Student: What chemical problem does this site pose for a binder?

Tutor: It asks for two things at once. The target, a bacterial PadR family transcriptional regulator, offers a greasy, partly aromatic surface, but charged side chains of both signs surround it. A binder must bury oily groups there while placing each of its own charges near an opposite one. The binder here is a small helical protein of 78 residues. Everything we discuss, structures and binding effects alike, comes from a model's computation, not from an experiment.

Student: Here are the two sequences I have.
Target: MLEKVKEKLRKVLKEVSMNKSDLVVLGFLRRKSMYGYEIIQWLKTHHMDEWADVKMPSVYKAMQRLEKKEYISGEKVTEGNNPPRTVFSITEKGKEFLLEMLEYFMVKSENPHDFWIGICFLNQGFTKGKFLQILTDRKQKMKEHLKCHKQHFEQMKSTEKWKLMPFYIKTLMKMGTKMNAIEIESLDELKKEAENKENEIFFIKED
Starting design: MRKLTKEQKEQLKEIAKELYKSIKDLDKYIEENGDDVSEDKKEELWEKQNMYAFIQEILENGIELDDDEIEFLLSMVD

Predicted complex (target, then binder):
């Protein structure tokens, strides 16, 4: 009984700490070990400081946080008279946390921008089956949002308040519906591409 | 996005020198006090080593940064 409460509390605390900079650092290090400056360089090469708003200060803080929690490890490397450098590697604990973060960002998060960040790390060892499951879960969530959004929109249109609604709010409501529909369409395209034989190389084998 | 100016590079080099000195003082303190050293002091050393290494890597590799990132580096030790 007490152990179940402690476990639930640990899960909630972990989800509260779901941080996009942590995801990015773990995602890059899942691919290969890197020096700290290389993580920053890859961030900029992928323009994640622009479209994802993930910048060096948050990445530096994420690296320290992740190392303190043992999701990554730092090894000091010395070459001759040069100052020592630190090579960071993801740990097994970090790999497990990365999978939990991907589930959160791609399915559970209410921020559609989080799905975009998560998809960048597809090649982090997902099987085709796991990826298709994520797409199914995400699509179901988006269809539920679209349904609720359409129902709310129709209810508002039938009220006298609609006539008093500012034009920019009306436009924003229409934009929200369009964005949901576009995401559903994109999820269908992702599913089609995941089932394409030419793309099998991007997934690990299923047992 | 831009490379660090000569003045900014010199400021970072000075910060790195102060970090190195502080690291050496902490190394000596920890060696002299062995088991009596608090976890706060060990964490301080770890943090300063990370700051030092990161600044040196930025200086050596000429990474382009925006103004907010440059300000972060220059104020990182405080």
């Amino acid at each position: 009984m007490l152990e179940k409460v402690k476990e639930k509390l640990r899960k909630v605390l972990k989800e509260v700490s779901m941080n996009k900079s942590d995801l990015v650092v773990l995602g890059f290090l899942r691919r290969k070990s890197m020096y700290g400056y290389e993580i920053i360089q890859w961030l900029k090469t992928h323009h994640m400081d622009e479209w994802a708003d993930v910048k060096m200060p948050s990445v530096y803080k994420a690296m320290q946080r992740l190392e303190k929690k043992e999701y990554i490890s730092g090894e000091k490397v010395t070459e001759g008279n040069n100052p020592p450098r630190t090579v960071f590697s993801i740990t097994e604990k970090g790999k497990e946390f990365l999978l939990e973060m991907l589930e959160y960002f791609m399915v559970k998060s209410e921020n559609p921008h989080d799905f975009w960040i998560g998809i960048c790390f597809l090649n982090q060892g997902f099987t085709k089956g796991k990826f298709l499951q994520i797409l199914t879960d995400r699509k179901q969530k988006m269809k539920e949002h679209l349904k609720c959004h359409k129902q709310h929109f129709e209810q508002m249109k039938s009220t006298e308040k609609w006539k008093l609604m500012p034009f920019y709010i009306k436009t924003l409501m229409k934009m929200g519906t369009k964005m949901n529909a576009i995401e559903i369409e994109s999820l269908d395209e992702l599913k089609k591409e995941a089932e394409n034989k030419e793309n099998e190389i991007f997934f690990i084998k299923e047992d | 996005m831009r490379k660090l100016t000569k003045e900014q590079k010199e400021q970072l080099k000075e910060i790195a020198k102060e970090l190195y000195k502080s690291i050496k003082d902490l190394d000596k303190y920890i060696e002299e006090n062995g088991d009596d050293v608090s976890e706060d002091k060990k964490e301080e050393l770890w943090e300063k080593q990370n700051m030092y290494a990161f600044i040196q890597e930025i200086l050596e590799n000429g990474i382009e940064l925006d103004d907010d990132e440059i300000e972060f580096l220059l104020s990182m030790v405080d």

Tutor: On the target, the greasy part includes Y37, I40, M56, P57 and Y60. Among the charged residues are K44, K55 and R85, with D49 and E67 on the acidic side. The binder meets them mainly through its helices 2 and 3 and the loop between.

Student: Take D66->T + E69->I first. How would you summarise the binding consequence?

Tutor: Reduced binding is predicted, by a plain margin, so the starting design remains the current lead. In the lead, D66, in the loop, forms a salt bridge with target K55. E69, on helix 3, pairs with K44, hydrogen-bonds to the backbone of M56 and packs against M56. The model settles on no reliable placement for the new side chains. Neither threonine nor isoleucine carries a charge, so both salt bridges are probably lost, but the pair can't be split into separate effects.

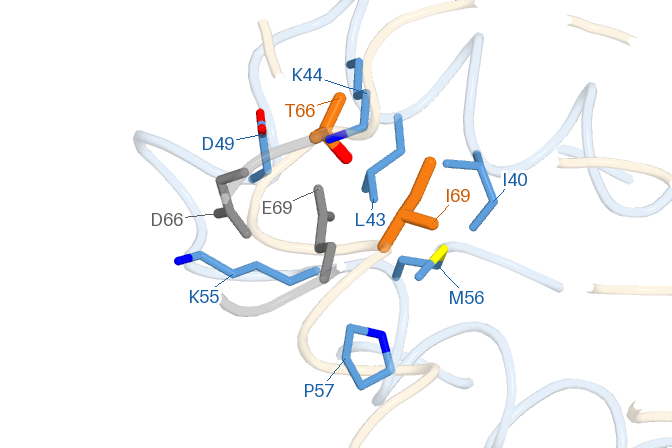
Close-up of E69->I + D66->T laid onto the earlier design's pose, with old side chains gray, new ones orange and target residues, including K44, K55 and M56, blue. Dashes in these pictures mark polar contacts in a single prediction; only those that persist from model to model count as bonds in the text.

Student: Would the E47->H design be preferred over the current lead?

Tutor: No, the lead is predicted to bind much better, and E47 stays. This residue is on helix 2, where it only grazes target Y60. The variant's interface is not modelled with confidence, and so slight a contact doesn't explain so large a drop.

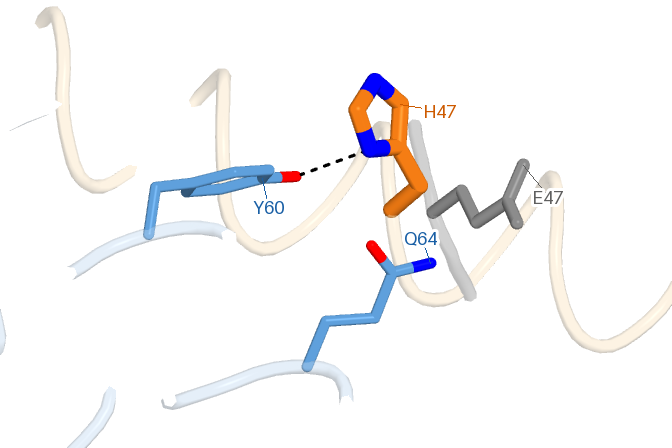
Close-up of E47->H, with target residues Y60 and Q64.

Student: Is it true that E69->D, which keeps the negative charge, would leave binding unaffected?

Tutor: No, predicted binding would drop sharply, and E69 stays. Glutamate here reaches K44 and the M56 backbone while packing on M56. Aspartate has the same charge on a shorter side chain, so the likely trouble is reach, though the model gives no dependable view of the new contacts.

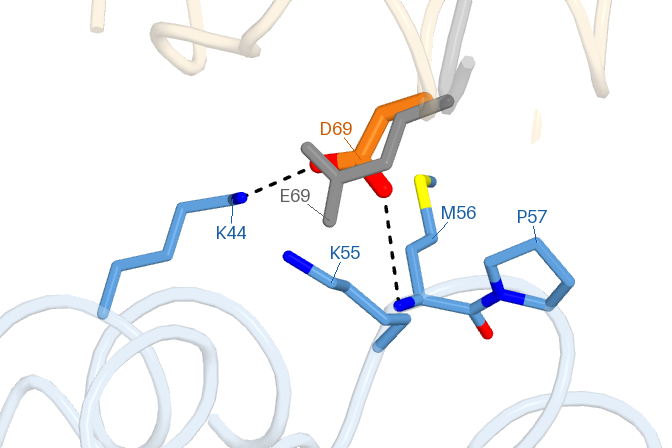
Close-up of E69->D, with target residues K44, K55, M56 and P57.

Student: Would F54->Q be expected to raise or lower binding?

Tutor: Lower it, most likely, and by a lot in the prediction, so the substitution is dropped. F54 sits on helix 2 and packs against target I40, M56 and Y60. Glutamine is polar and has no ring, which probably suits that oily pocket poorly. Its own placement is uncertain.

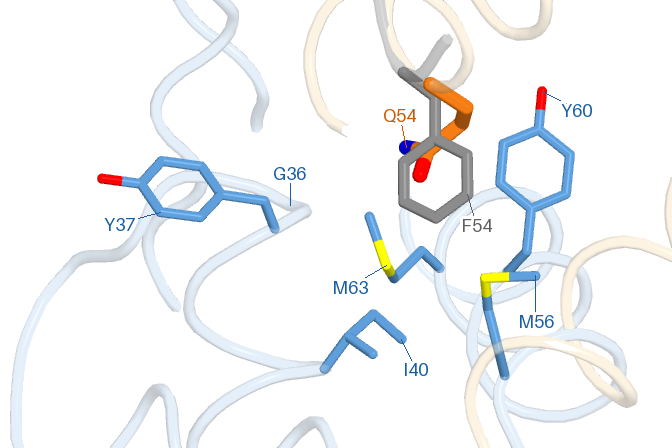
Close-up of F54->Q laid onto the earlier design's pose, with target residues I40, M56 and Y60 among those drawn.

Student: Next is E60->L + F72->W. What is the binding consequence?

Tutor: Enhanced binding is predicted, by a plain margin, and both substitutions carry forward in a new lead. On helix 2, E60 gives up a salt bridge with target R85, and L60 packs on N82 instead. On helix 3, W72 covers the same M56, P57 and Y60 that F72 did. Nearby, binder L65 now packs on M56, while E69 comes close to D49, a like charge. Tryptophan's larger aromatic surface may help, but the two changes were made together, so neither earns the credit alone.

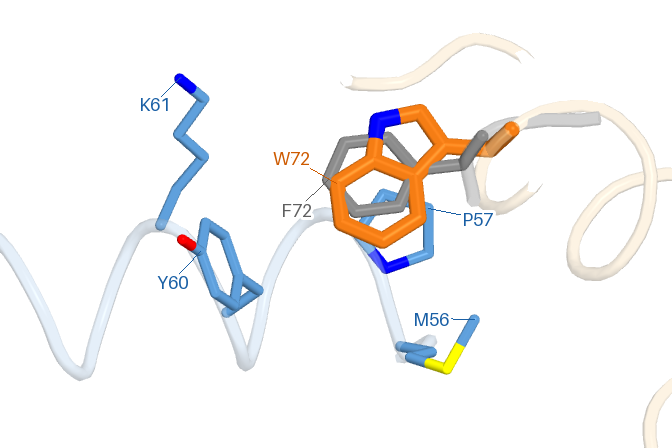
Close-up of F72->W, with target residues M56, P57, Y60 and K61.

Student: With the lead changed, would E69->D now be preferred?

Tutor: No, the current lead is again predicted to bind far better, so E69 stays. It still pairs with K44 and holds the M56 backbone, even with D49 close by. The shorter aspartate probably falls short here too, although its contacts can't be read reliably.

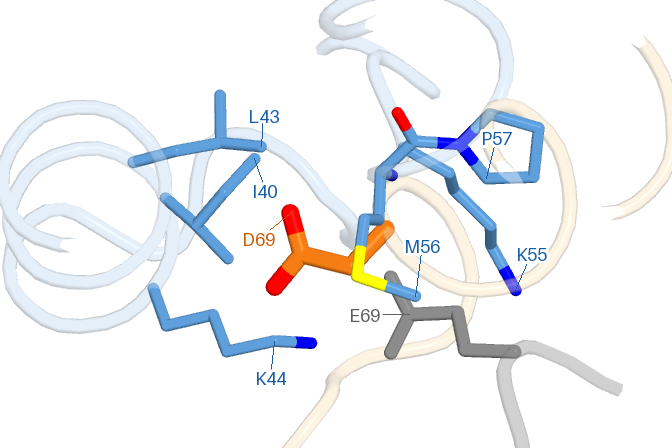
Close-up of E69->D laid onto the earlier design's pose, with target residues K44, K55 and M56 among those drawn.

Student: Is it true that D27->E + I63->M would leave binding unaffected?

Tutor: No, predicted binding would drop heavily, and neither substitution is kept. D27, on helix 1, has no lasting contact with the target before or after. In the loop, I63 packs on I40, and M63 touches both Y37 and I40. Elsewhere, D66 loses its salt bridge with K55, and E69 loses its hydrogen bond to the M56 backbone. Those losses fit the drop, but this design can't say which substitution causes them.

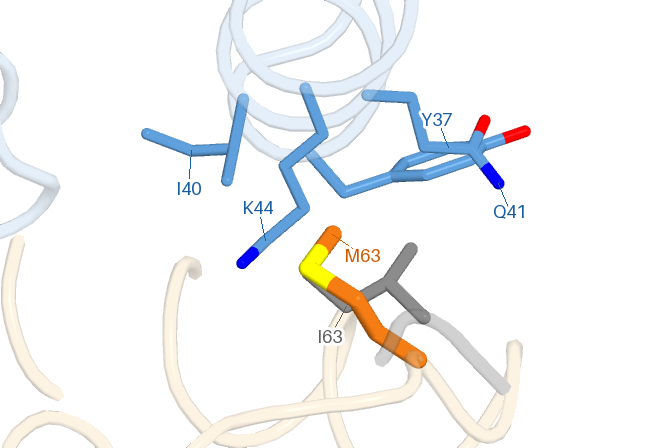
Close-up of I63->M, with target residues Y37, I40, Q41 and K44.

Student: Would F54->L + I63->M raise or lower binding?

Tutor: Lower it, most likely, with another large predicted fall, so F54 and I63 both remain. F54 packs on I40, M56 and Y60, and I63 on I40. Leucine is greasy but not aromatic, so losing the ring may matter. With two changes and no trustworthy picture of the new contacts, that stays a suggestion.

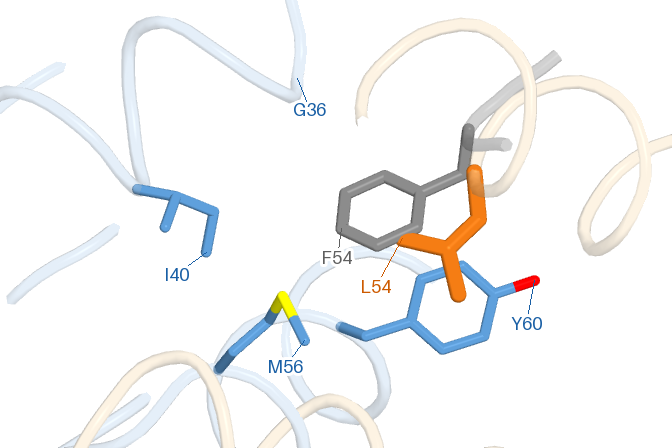
Close-up of F54->L laid onto the earlier design's pose, with target residues G36, I40, M56 and Y60.

Student: What about I23->A, over on helix 1?

Tutor: Strongly reduced binding is predicted, and I23 stays. It has no steady contact with the target, so the interface doesn't explain the result. Alanine is much smaller, and the binder's own packing may suffer, but that is only an inference.

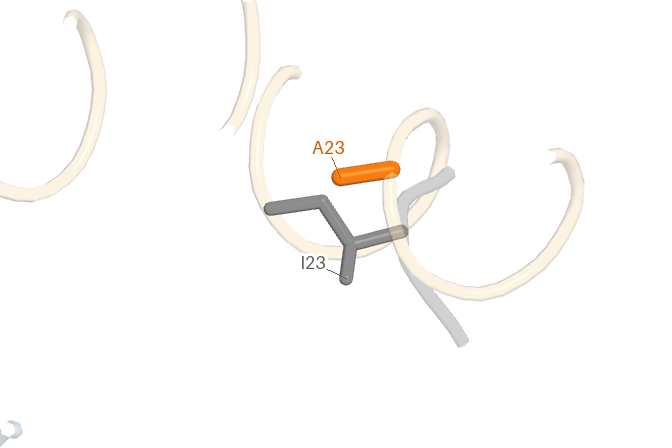
Close-up of I23->A, with no target residue near enough to be drawn.

Student: Would W72->H be preferred over the current lead?

Tutor: No, the lead is predicted to bind far better, so the tryptophan stays. W72 packs on M56, P57 and Y60. Histidine is also aromatic, but smaller and more polar, so it probably covers that greasy patch less well. The model is unsure where it would sit.

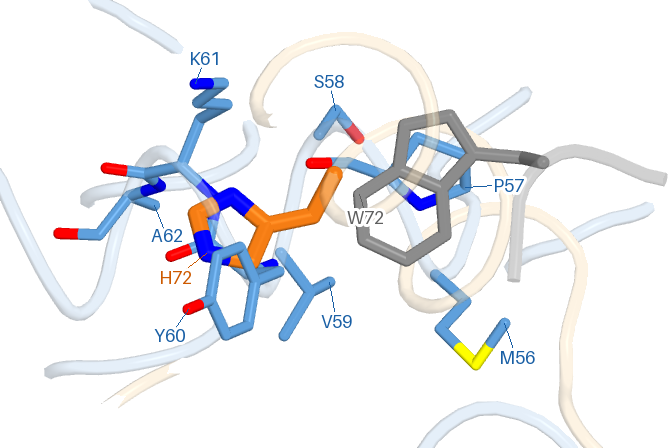
Close-up of W72->H laid onto the earlier design's pose, with target residues M56, P57 and Y60 among those drawn.

Student: Is it true that E43->Q would leave binding unaffected?

Tutor: No, predicted binding would drop by a large amount, and E43 stays. From helix 2 it forms a salt bridge with target K68. Glutamine is nearly the same size but neutral, so the missing charge is the likely reason, even without a clear model of the new side chain.

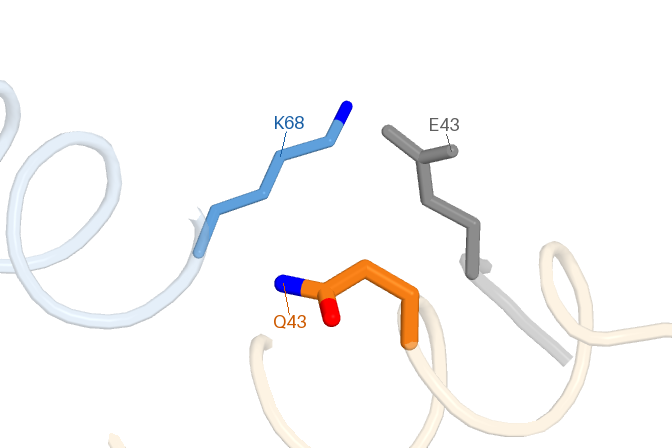
Close-up of E43->Q, with target residue K68.

Student: Would Q56->M + E64->H raise or lower binding?

Tutor: Lower it, most likely, and far below the lead by prediction, so both substitutions are dropped. Q56, on helix 2, packs on target P83. E64, in the loop, comes only lightly near K44, and histidine would remove its negative charge there. The new contacts are unresolved, and the blame can't be divided.

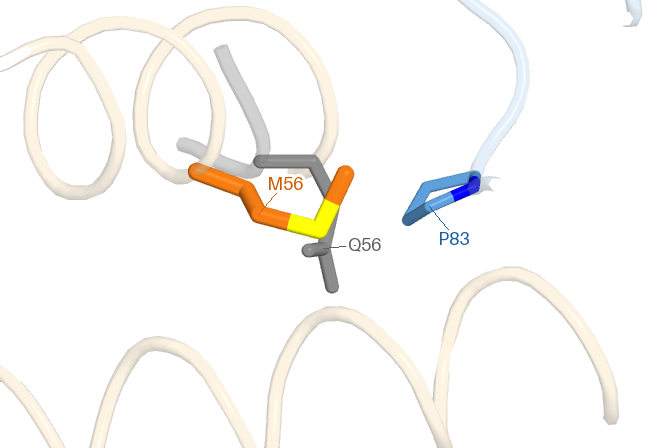
Close-up of Q56->M, with target residue P83.

Student: How would you summarise N61->K?

Tutor: Much reduced binding is predicted, and N61 stays. Near the end of helix 2, it hydrogen-bonds to target Y37 and packs against it. Lysine is longer and positively charged, so it may not fit where the compact, neutral asparagine does. No firm placement emerges for it.

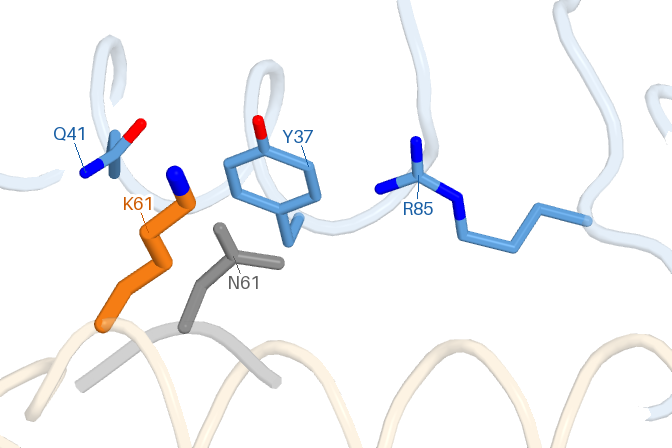
Close-up of N61->K, with target residues Y37, Q41 and R85.

Student: Would W72->S + M76->Y be preferred?

Tutor: No, the current lead is predicted to bind far better, and both of its residues remain. W72 covers M56, P57 and Y60, while M76, in the loop after helix 3, packs on Y60. Serine is small and polar, so it probably gives up most of that greasy cover. What tyrosine does at 76 can't be separated out, and the variant's contacts are not confidently modelled.

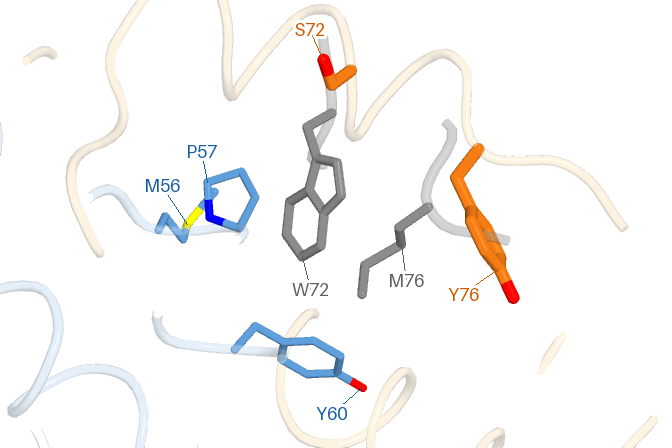
Close-up of W72->S + M76->Y laid onto the earlier design's pose, with target residues M56, P57 and Y60.

Student: Is it true that N50->K would leave binding unaffected?

Tutor: No, predicted binding would rise, by a plain margin, and K50 carries forward in a new lead. On helix 2, N50 only skims Y60, Q64 and E67. K50 forms a salt bridge with E67 and packs on T86 and F88. Binder W46 shifts too, gaining a hydrogen bond to E67 and packing on G74 and E75, but leaving Q64 and K68. E43 loses its salt bridge with K68. The opposite charge facing E67 probably outweighs those losses.

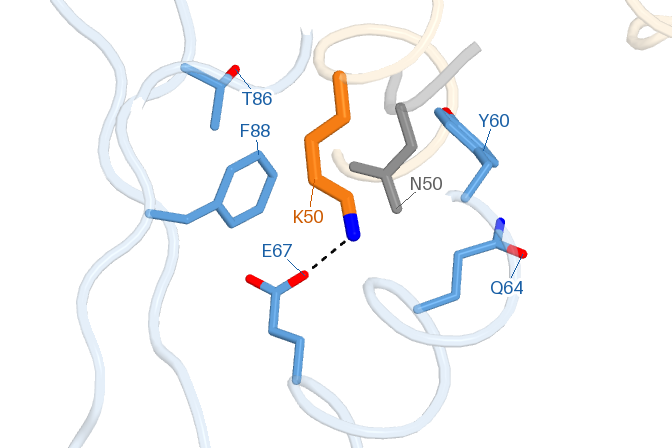
Close-up of N50->K, with target residues Y60, Q64, E67, T86 and F88.

Student: Would D27->E, on its own this time, raise or lower binding?

Tutor: Lower it, most likely, and by a wide margin in the prediction, so D27 stays. The charge is unchanged, the side chain is only slightly longer, and D27 has no steady target contact. The contacts don't explain this one.

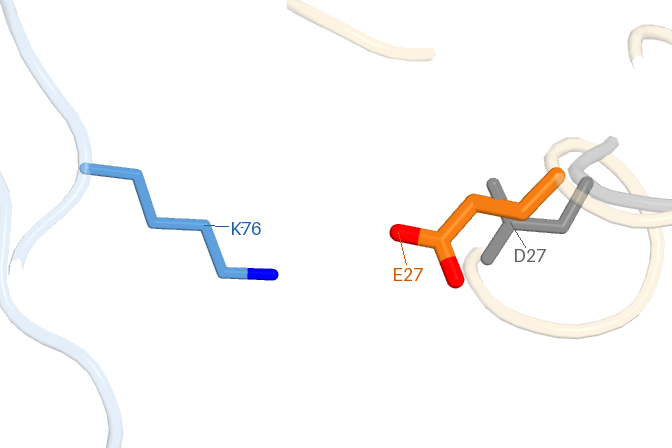
Close-up of D27->E laid onto the earlier design's pose, with target residue K76.

Student: So which design ends up best?

Tutor: The one carrying E60->L + F72->W + N50->K, which is predicted to bind far better than the starting design.
Final design: MRKLTKEQKEQLKEIAKELYKSIKDLDKYIEENGDDVSEDKKEELWEKQKMYAFIQEILLNGIELDDDEIEWLLSMVD

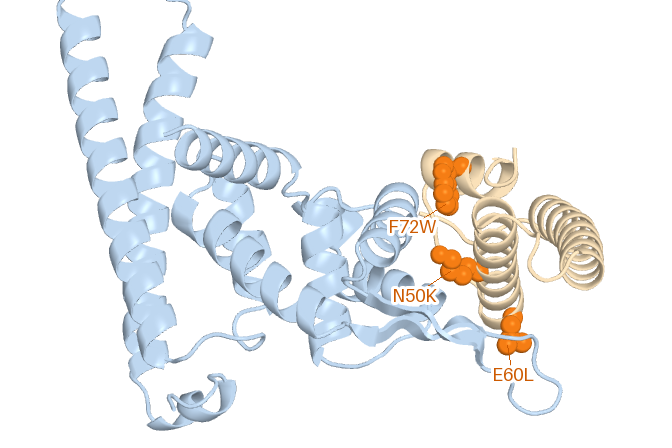
The whole final complex, with the target pale blue, the binder pale orange and the side chains that differ from the start shown as orange spheres.

Student: What does this target want from a binder, then?

Tutor: The predictions favor a greasy, aromatic centre ringed by well-matched charges. Position 54 wants phenylalanine against I40, M56 and Y60: glutamine alone does badly, and leucine does too, though only tested beside I63->M. Position 72 favors a broad aromatic such as tryptophan over M56, P57 and Y60, and histidine is a poor stand-in.

Position 69 wants glutamate, with both its charge and its length, to reach K44 and the M56 backbone. Aspartate fails there in two different leads. Position 50 favors lysine, facing E67, and position 61 favors asparagine beside Y37 over lysine. So a positive charge helps only where an acidic partner waits.

Some lessons are looser. D66 pairs with K55 and seems worth keeping, but it was only changed together with E69. Losing the charge of E43 looked costly before K50 arrived, yet its salt bridge is absent from the final model. L60 came in with W72, so its own value is unknown.

Avoid polar replacements in the greasy centre and shortened acids at position 69. Be careful, too, with I23 and D27: they lie away from the interface, yet changing either one is predicted to cost a great deal.